Side chains at the interface of a helical minibinder

The starting design is an 85-residue minibinder that lays its second helix against the ribosomal subunit interface protein from Steroidobacteraceae, with its third helix adding contacts alongside. All structures and binding effects described here are computed, not measured.

Target sequence: MQVQVNHDNRVRLAEDTAERLSKTVEDYLAKFAERITRVEMHLGDLNGGKGGPDKRCMLEARMSNLQPIAVTHHAETVQLAIDGALERLDHAISHAIGKRETH

Starting binder sequence: SPRRERLIRLAEELIRRAEASIRDPKLLGLFKIGVAFILGELQGGEDLTASSPSVKRFINKYRRYRSRLTPDLQAFIEAFIAAHS

Computed backbone of the complex, before any changes:
């Protein structure tokens, strides 16, 4: 699968962090590798750091045989937004596949 | 900065040790995300301490998931955290 990380002007990522995030997302979702063709991560800051859960991570997974799946999570930090969005995406893809512990 | 360079080397080694011992890809990913932000800040010139928000978040993540890690990885992470003091 391909993974792309995008961030708006209010979210600053260190030079290598986006690359490390892309690889980590690929590894996180590796069990779905034959079902996912592409994942896009969109990072945002709704309030410019004014407090509350103002950081956003949106994940969109393009699937081989299913409609695209998108999730969003808001948190106080970009890292927490990513963590929560990944958990939500894993759950949403599992549900869409309809797996009930097929192993 | 010799201190910052040492912390960078420790962060890179932490990633290698986590990859070698954490079998659950989701748990591994959570730890690698935390270290990626710390490493990015260190490589960007930040002089991180245990009070730094990225380090505090990593400490909280470690405390939450500590029991699912091997004793060897636990010991390394605790040393990594202590190096930020």
């Amino acid at each position: 699968m391909q993974v792309q990380v995008n961030h708006d002007n209010r979210v600053r990522l260190a030079e290598d962090t986006a690359e490390r995030l892309s690889k980590t997302v690929e590894d996180y979702l590796a069990k779905f590798a034959e079902r996912i063709t592409r994942v896009e991560m969109h990072l945002g800051d709704l309030n410019g750091g004014k407090g509350g859960p103002d950081k956003r991570c949106m994940l969109e997974a393009r699937m081989s045989n299913l409609q695209p799946i998108a999730v969003t999570h808001h948190a106080e930090t970009v890292q927490l937004a990513i963590d929560g969005a990944l958990e939500r995406l894993d759950h949403a893809i599992s549900h869409a596949i309809g797996k009930r512990e097929t192993h | 900065s010799p201190r910052r360079e040492r912390l960078i080397r420790l962060a890179e080694e932490l990633i290698r040790r986590a990859e070698a011992s954490i079998r659950d890809p989701k748990l591994l990913g959570l730890f690698k995300i935390g270290v990626a932000f710390i490493l990015g800040e260190l490589q960007g010139g930040e002089d991180l301490t245990a009070s730094s928000p990225s380090v505090k978040r990593f400490i909280n993540k470690y405390r939450r998931y500590r029991s699912r890690l091997t004793p060897d990885l636990q010991a390394f992470i605790e040393a990594f955290i202590a190096a930020h003091s």

On binder helix 2, Ile33 rests against target Leu21, Thr24 and Gln79, while Phe37 sits among target Leu13, Leu21, Val78, Gln79 and Ile82. Around them, binder Lys26, Lys32 and Lys61 form salt bridges with target Asp90, Asp27 and Asp83, respectively. Each trial makes substitutions in the best binder so far, called the template, and is compared with it.

Trial 1 is G29A+S54N. Binder Gly29, on helix 2, only grazes target Thr24 and Tyr28, and Ser54, on helix 3, has no steady partner. The model output is improved binding, and the variant becomes the template. Ala29 now rests on target Tyr28, and Asn54 hydrogen-bonds to target Gln79. Alanine adds a methyl group and generally steadies a helix, while asparagine reaches farther than serine, so either could account for the gain.

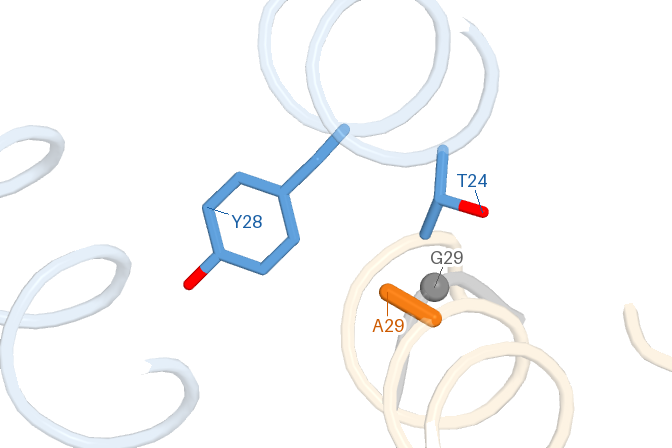
G29A beside target Thr24 and Tyr28, with the old side chain in gray, the new one in orange and target residues in blue. Dashes in these pictures mark polar contacts in a single prediction; a bond that most other predictions lack is treated as absent in the text.

Trial 2 is P25G+A29F+L30R+R57K. Binder Pro25 brushes target Tyr28 and Ala29 leans on it, while Leu30 and Arg57 lie against target Asp83 and Thr77. The predicted interaction suffers, so the template stays. Phe29 reaches target Thr24, Tyr28, Ile82, Asp83 and Leu86, Arg30 pairs with target Glu87, and Gly25 and Lys57 keep the old contacts. Binder Lys26, however, loses its bridge to target Asp90. The large ring may shift how the helix sits, a reminder that more contact need not mean a better fit.

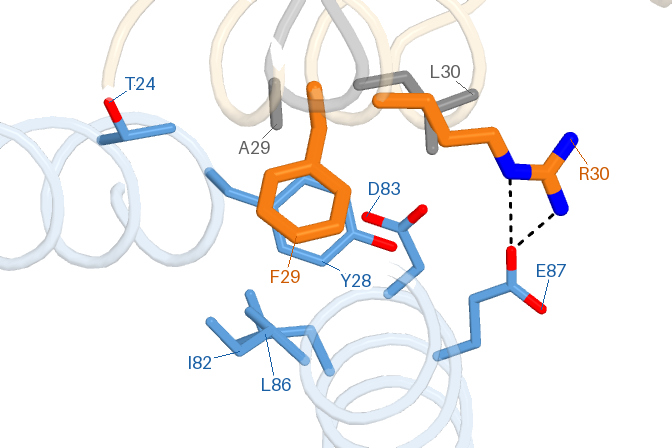
A29F and L30R with target Thr24, Tyr28, Ile82, Asp83, Leu86 and Glu87.

Trial 3 is K26L, near the start of helix 2, where the lysine touches target Tyr28 and pairs with Glu87 and Asp90. The K26L form is predicted to grip the target more tightly and becomes the template. Leu26 nestles against target Tyr28, Leu86, Glu87 and Asp90. Binder Ile33 shifts toward target Ile82, and binder Tyr65 gains a hydrogen bond to target Glu87. Covering nonpolar surface here is probably worth more than the salt bridges, for which water competes.

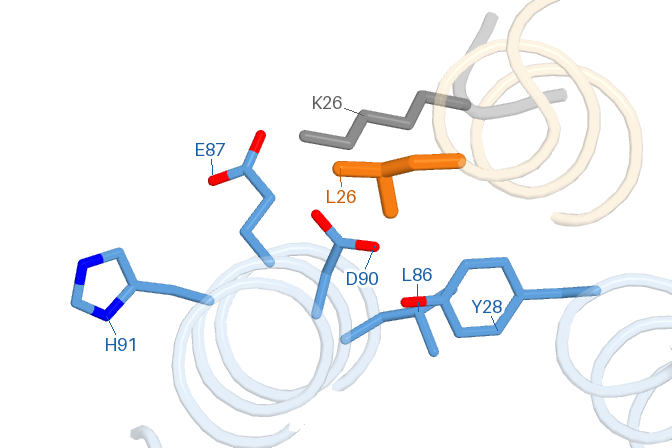
K26L with target Tyr28, Leu86, Glu87, Asp90 and His91.

Trial 4 is L26R+A36D+G40A+N54D. Binder Leu26 covers the patch around target Tyr28, Ala36 meets target Arg20, Gly40 skims target Thr17, and Asn54 bonds to target Gln79. The computed binding outlook is strongly negative, and the template is kept. Arg26 pairs with target Asp90 but approaches the positive Lys31 and gives up Leu86. Asp36 touches target Arg20 without a salt bridge, Ala40 meets Thr17, and Asp54 still bonds to Gln79. Binder Phe37 also loses target Leu21, so poorer nonpolar packing may contribute.

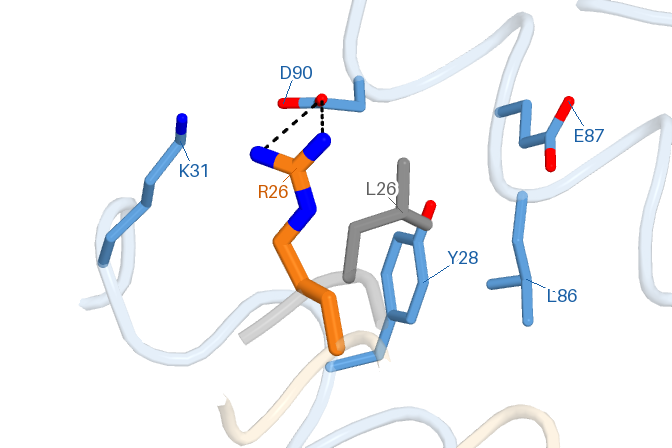
L26R with target Tyr28, Lys31, Leu86, Glu87 and Asp90.

Trial 5 is E5R+I15Y+L26K+R57A. On binder helix 1, Glu5 has no steady target contact and Ile15 hardly reaches target Arg20. Leu26 sits by target Tyr28 and Leu86, and Arg57 contacts target Thr77 and Leu80. The model reports improved binding, and all four substitutions enter the template. Tyr15 lies against target Arg20, Lys26 regains its salt bridges, Ala57 keeps only target Leu80, and Arg5 remains out of contact. An aromatic ring suits arginine's flat, charged end, but no substitution can take the credit alone. Given trial 3, the return to lysine may even be a cost that the others outweigh.

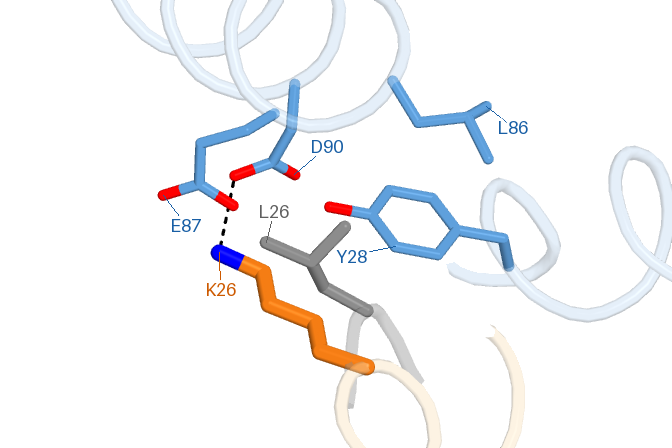
L26K with target Tyr28, Leu86, Glu87 and Asp90.

Trial 6 is A29G+I33Y+A36G+F37I, all on helix 2. The alanines touch target Tyr28 and Arg20, while Ile33 and Phe37 share the nonpolar surface around target Leu21 and Ile82. The modelled interaction suffers badly, and the template stands. The variant cannot be placed reliably on the target, so there are no new contacts to read. The glycines may loosen the helix just as its central side chains change shape.

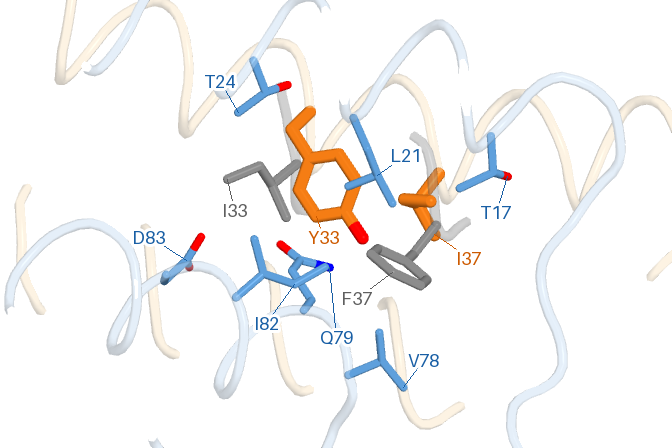
I33Y and F37I with target Thr17, Leu21, Thr24, Val78, Gln79 and Ile82.

Trial 7 is K26R+I33V+G34I+F37Y. Binder Lys26 bridges to target Glu87 and Asp90, Ile33 and Phe37 cover the nonpolar center, and Gly34 grazes target Gln79. This form is expected to grip far less tightly and is set aside. Tyr37 retains only target Val78, Val33 loses target Thr24, and Arg26 loses target Glu87. Ile34 presses on target Gln79, while helix 3 sheds contacts. A hydroxyl may be unwelcome in the greasy site, and bulk at binder position 34 may push the partners apart.

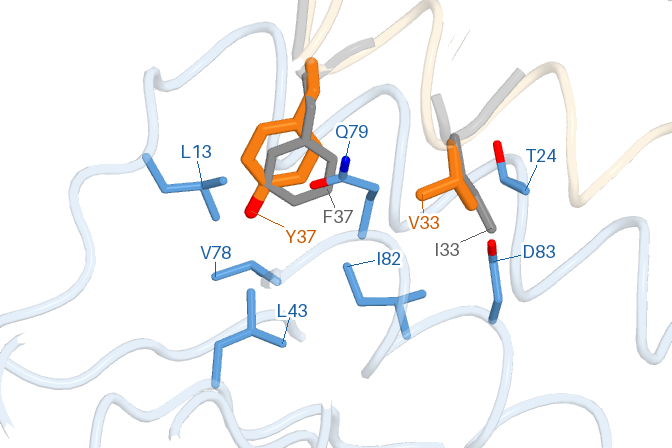
I33V and F37Y with target Leu13, Thr24, Leu43, Val78, Gln79 and Ile82.

Trial 8 is K26R+Q43K. Binder Lys26 pairs with target Glu87 and Asp90, and Gln43, at the other end of helix 2, just reaches target Asp16. The predicted binding outlook is roughly neutral, leaving the template unchanged. Arg26 keeps target Tyr28 and Glu87 but not Asp90. Lys43 bridges to target Asp16 yet sits near the positive Arg20, so attraction and repulsion may cancel.

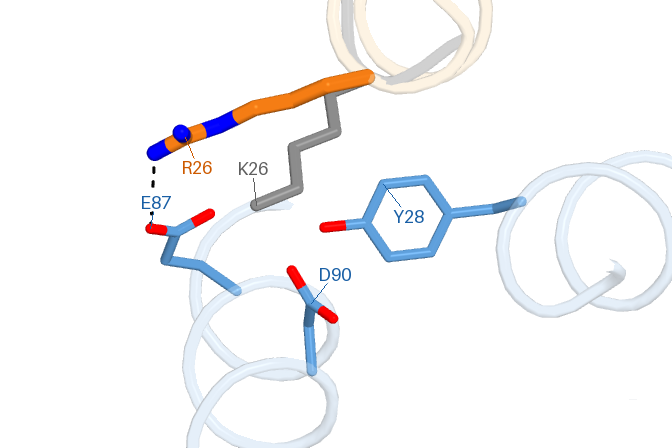
K26R with target Tyr28, Glu87 and Asp90.

Trial 9 is Y15E+A36G+P53Q+F58W. Binder Tyr15 and Ala36 both rest on target Arg20, while Pro53 and Phe58, on helix 3, lightly touch target Thr77 and Gln79. The model output is impaired binding, so nothing carries forward. Glu15 forms a salt bridge with target Arg20, Gln53 settles on target Thr77, and Trp58 stays marginal. Gly36 makes only faint contact, and binder Lys26 and Lys32 lose their bridges to target Glu87 and Asp27. Removing alanine's packing and helix support is one plausible cause.

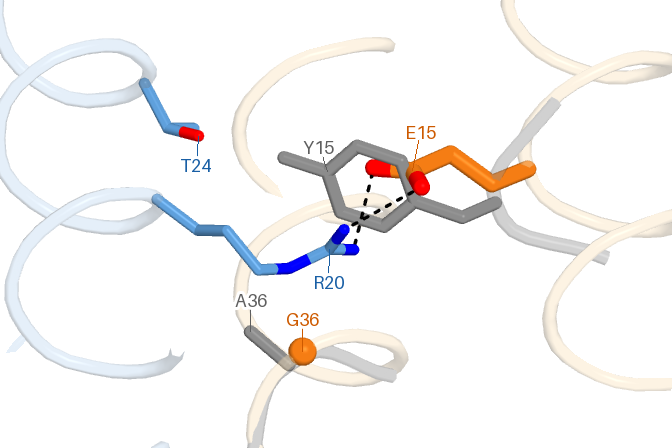
Y15E and A36G with target Arg20 and Thr24.

Trial 10 is K26N+K61H. Binder Lys26 contacts target Tyr28, Glu87 and Asp90, and Lys61, on helix 3, bonds to target Gln79 and Asp83. The interaction is predicted to suffer, and the template stays. Asn26 hydrogen-bonds to target Asp83, while His61 bonds to target Thr77 and touches Gln79 and Leu80. These contacts apparently fail to replace the lysines' positive charge along an acidic target helix and the packing against Tyr28.

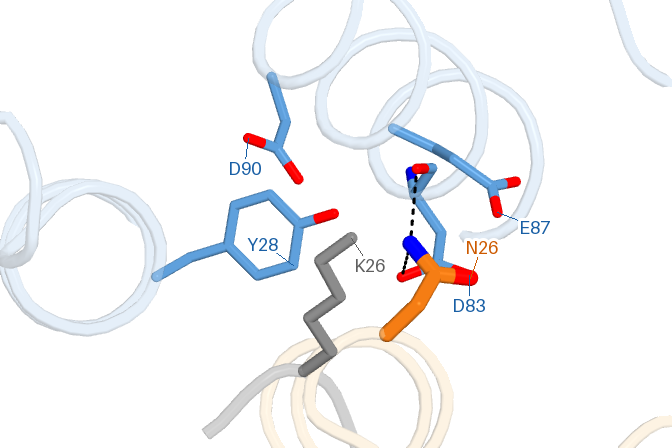
K26N with target Tyr28, Asp83, Glu87 and Asp90.

Trial 11 is Y15D+A57S, where the old residues lie against target Arg20 and Leu80, respectively. This form is predicted to grip about as tightly and does not replace the template. Asp15 makes a salt bridge with target Arg20, and Ser57 keeps target Leu80 while adding a hydrogen bond to Thr77. Binder Lys32 loses target Thr24 and Asp27, which may offset the new polar contacts.

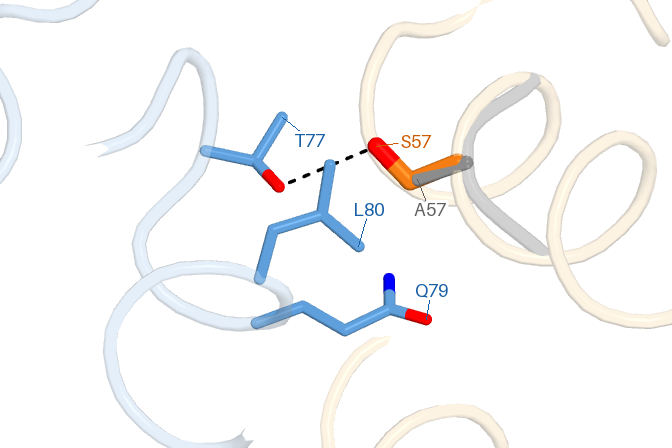
A57S with target Thr77, Gln79 and Leu80.

Trial 12 is K61A, at the lysine that hydrogen-bonds to target Gln79 and pairs with Asp83. The computed binding outlook is negative, so the lysine stays. Ala61 makes no lasting contact, binder Asn54 loses its backbone hydrogen bond with target Gln79, and binder Lys26 loses its bridge to target Asp90. This single substitution suggests that lysine's reach and charge help anchor helix 3, which also fits trial 10.

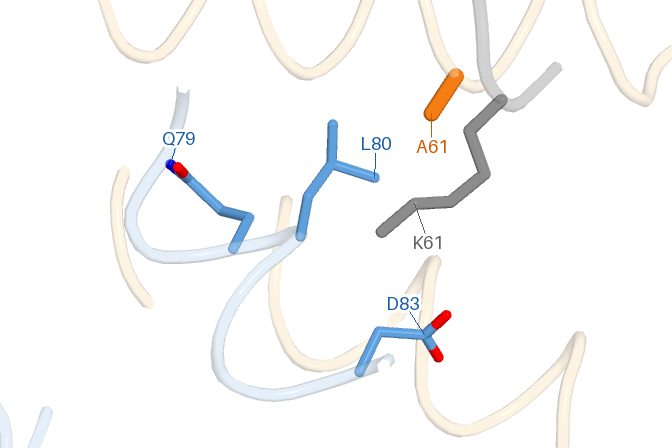
K61A with target Gln79, Leu80 and Asp83.

Trial 13 is K32R, on helix 2, where the lysine touches target Thr24 and pairs with Asp27. The model reports essentially unaltered binding, and the template is retained. Arg32 preserves both contacts and adds a hydrogen bond to target Thr24. Either long, positive side chain seems to serve, perhaps because the extra bond merely replaces one to water.

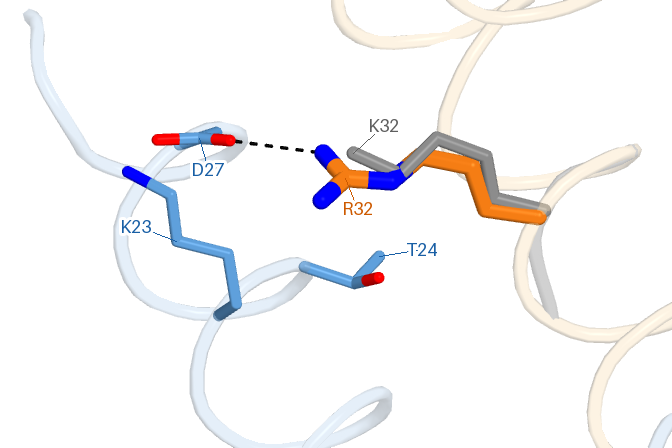
K32R with target Lys23, Thr24 and Asp27.

Trial 14 is K26H+K32N+I33K+G34L. The binder lysines pair with target Glu87, Asp90 and Asp27, Ile33 sits among target Leu21, Thr24, Gln79 and Ile82, and Gly34 skims Gln79. The predicted interaction suffers severely, and the variant is dropped. No dependable bound arrangement emerges. Placing a charge against nonpolar surface is a likely problem, though the lost lysines and the bulk at binder position 34 could also matter.

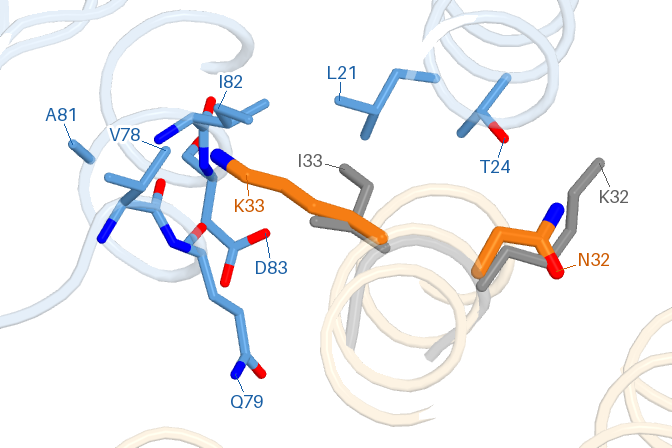
I33K and K32N, with the variant laid onto the template's pose, near target Leu21, Thr24, Val78, Gln79 and Ile82.

Trial 15 is K26Y. The lysine lies on target Tyr28 and bridges to Glu87 and Asp90, close to the like charge of target Lys31. The K26Y form is expected to grip about as tightly, so the template stands. Tyr26 rests against target Tyr28 and Glu87 and hydrogen-bonds to the backbone of Asp83. These contacts and the relief from repulsion seem to balance the lost bridges. Unlike leucine in trial 3, tyrosine does not engage target Leu86.

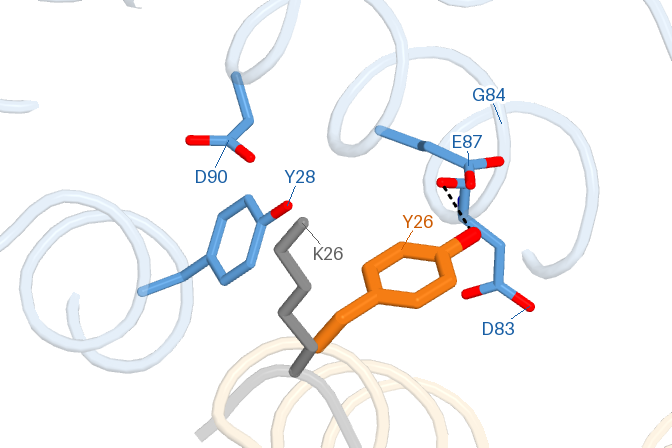
K26Y with target Tyr28, Asp83, Gly84, Glu87 and Asp90.

Trial 16 is I33Y+F37L. Both old residues touch target Leu21, Gln79 and Ile82, with Phe37 also reaching target Leu13 and Val78. The modelled binding outlook is strongly negative, and the template is kept. As in trial 6, which also contains I33Y, the binder finds no convincing position. Tyrosine may be too large for its site and leucine too small for the other, but their effects cannot be separated.

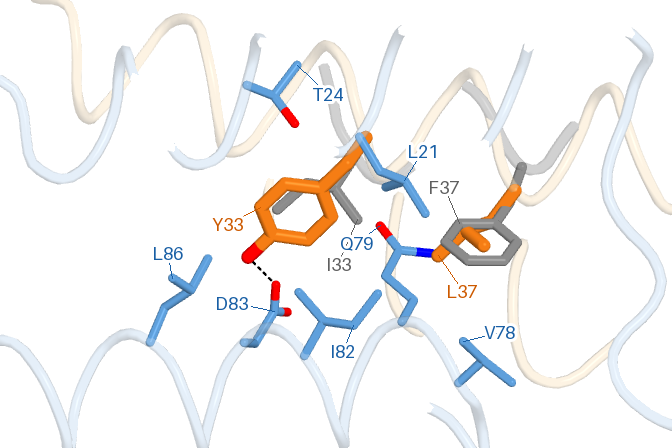
I33Y and F37L with target Leu21, Thr24, Val78, Gln79, Ile82 and Leu86.

Trial 17 is P25L+K26M+I33V+G34Q. Binder Pro25 and Gly34 graze target Tyr28 and Gln79, Lys26 holds its salt bridges, and Ile33 spans target Leu21, Thr24, Gln79 and Ile82. The model output is greatly impaired binding, and the template stays. Leu25 remains peripheral, Met26 touches target Tyr28 and Glu87, and Val33 loses target Thr24. Gln34 lies against target Gln79, which loses hydrogen bonds with binder Asn54 and Lys61. As in trial 7, valine at position 33 and bulk at 34 come with lost helix 3 contacts, hinting at crowding around Gln79.

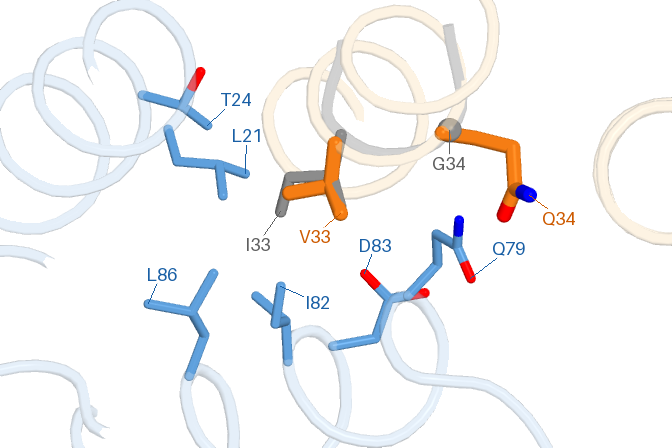
I33V and G34Q with target Leu21, Thr24, Gln79, Ile82, Asp83 and Leu86.

The best design overall is the template from trial 5, which differs from the start by E5R+I15Y+G29A+S54N+R57A. It is predicted to bind far better than the starting design, and its interface is modelled with confidence.

Final binder sequence: SPRRRRLIRLAEELYRRAEASIRDPKLLALFKIGVAFILGELQGGEDLTASSPNVKAFINKYRRYRSRLTPDLQAFIEAFIAAHS

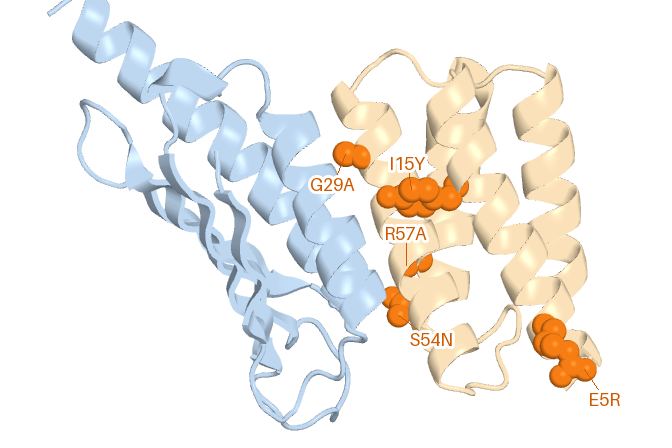
The final complex, with the target in pale blue, the binder in pale orange and side chains that differ from the start as orange spheres.

Against this target, the predictions favor a closely fitted nonpolar center, with binder Ile33 and Phe37 covering the surface formed by target Leu13, Leu21, Val78 and Ile82. Small neighbors suit that arrangement: alanine at binder positions 29 and 36, and glycine at 34.

Around the center, they favor binder Lys61 for target Gln79 and Asp83, and lysine or arginine at position 32 for target Asp27. Binder Asn54 against target Gln79, Tyr15 against Arg20 and a small residue at 57 against Leu80 all belong to favored combinations, though none is tested alone. Binder position 26 accepts several side chains that reach target Tyr28, with leucine preferred over lysine in their one direct comparison.

The predictions disfavor removing Lys61, along with combinations that add glycine to helix 2 or a large ring at position 29. Above all, they argue against reshaping positions 33 and 37 or filling the space at 34, since every variant that alters this center is predicted to bind far less well.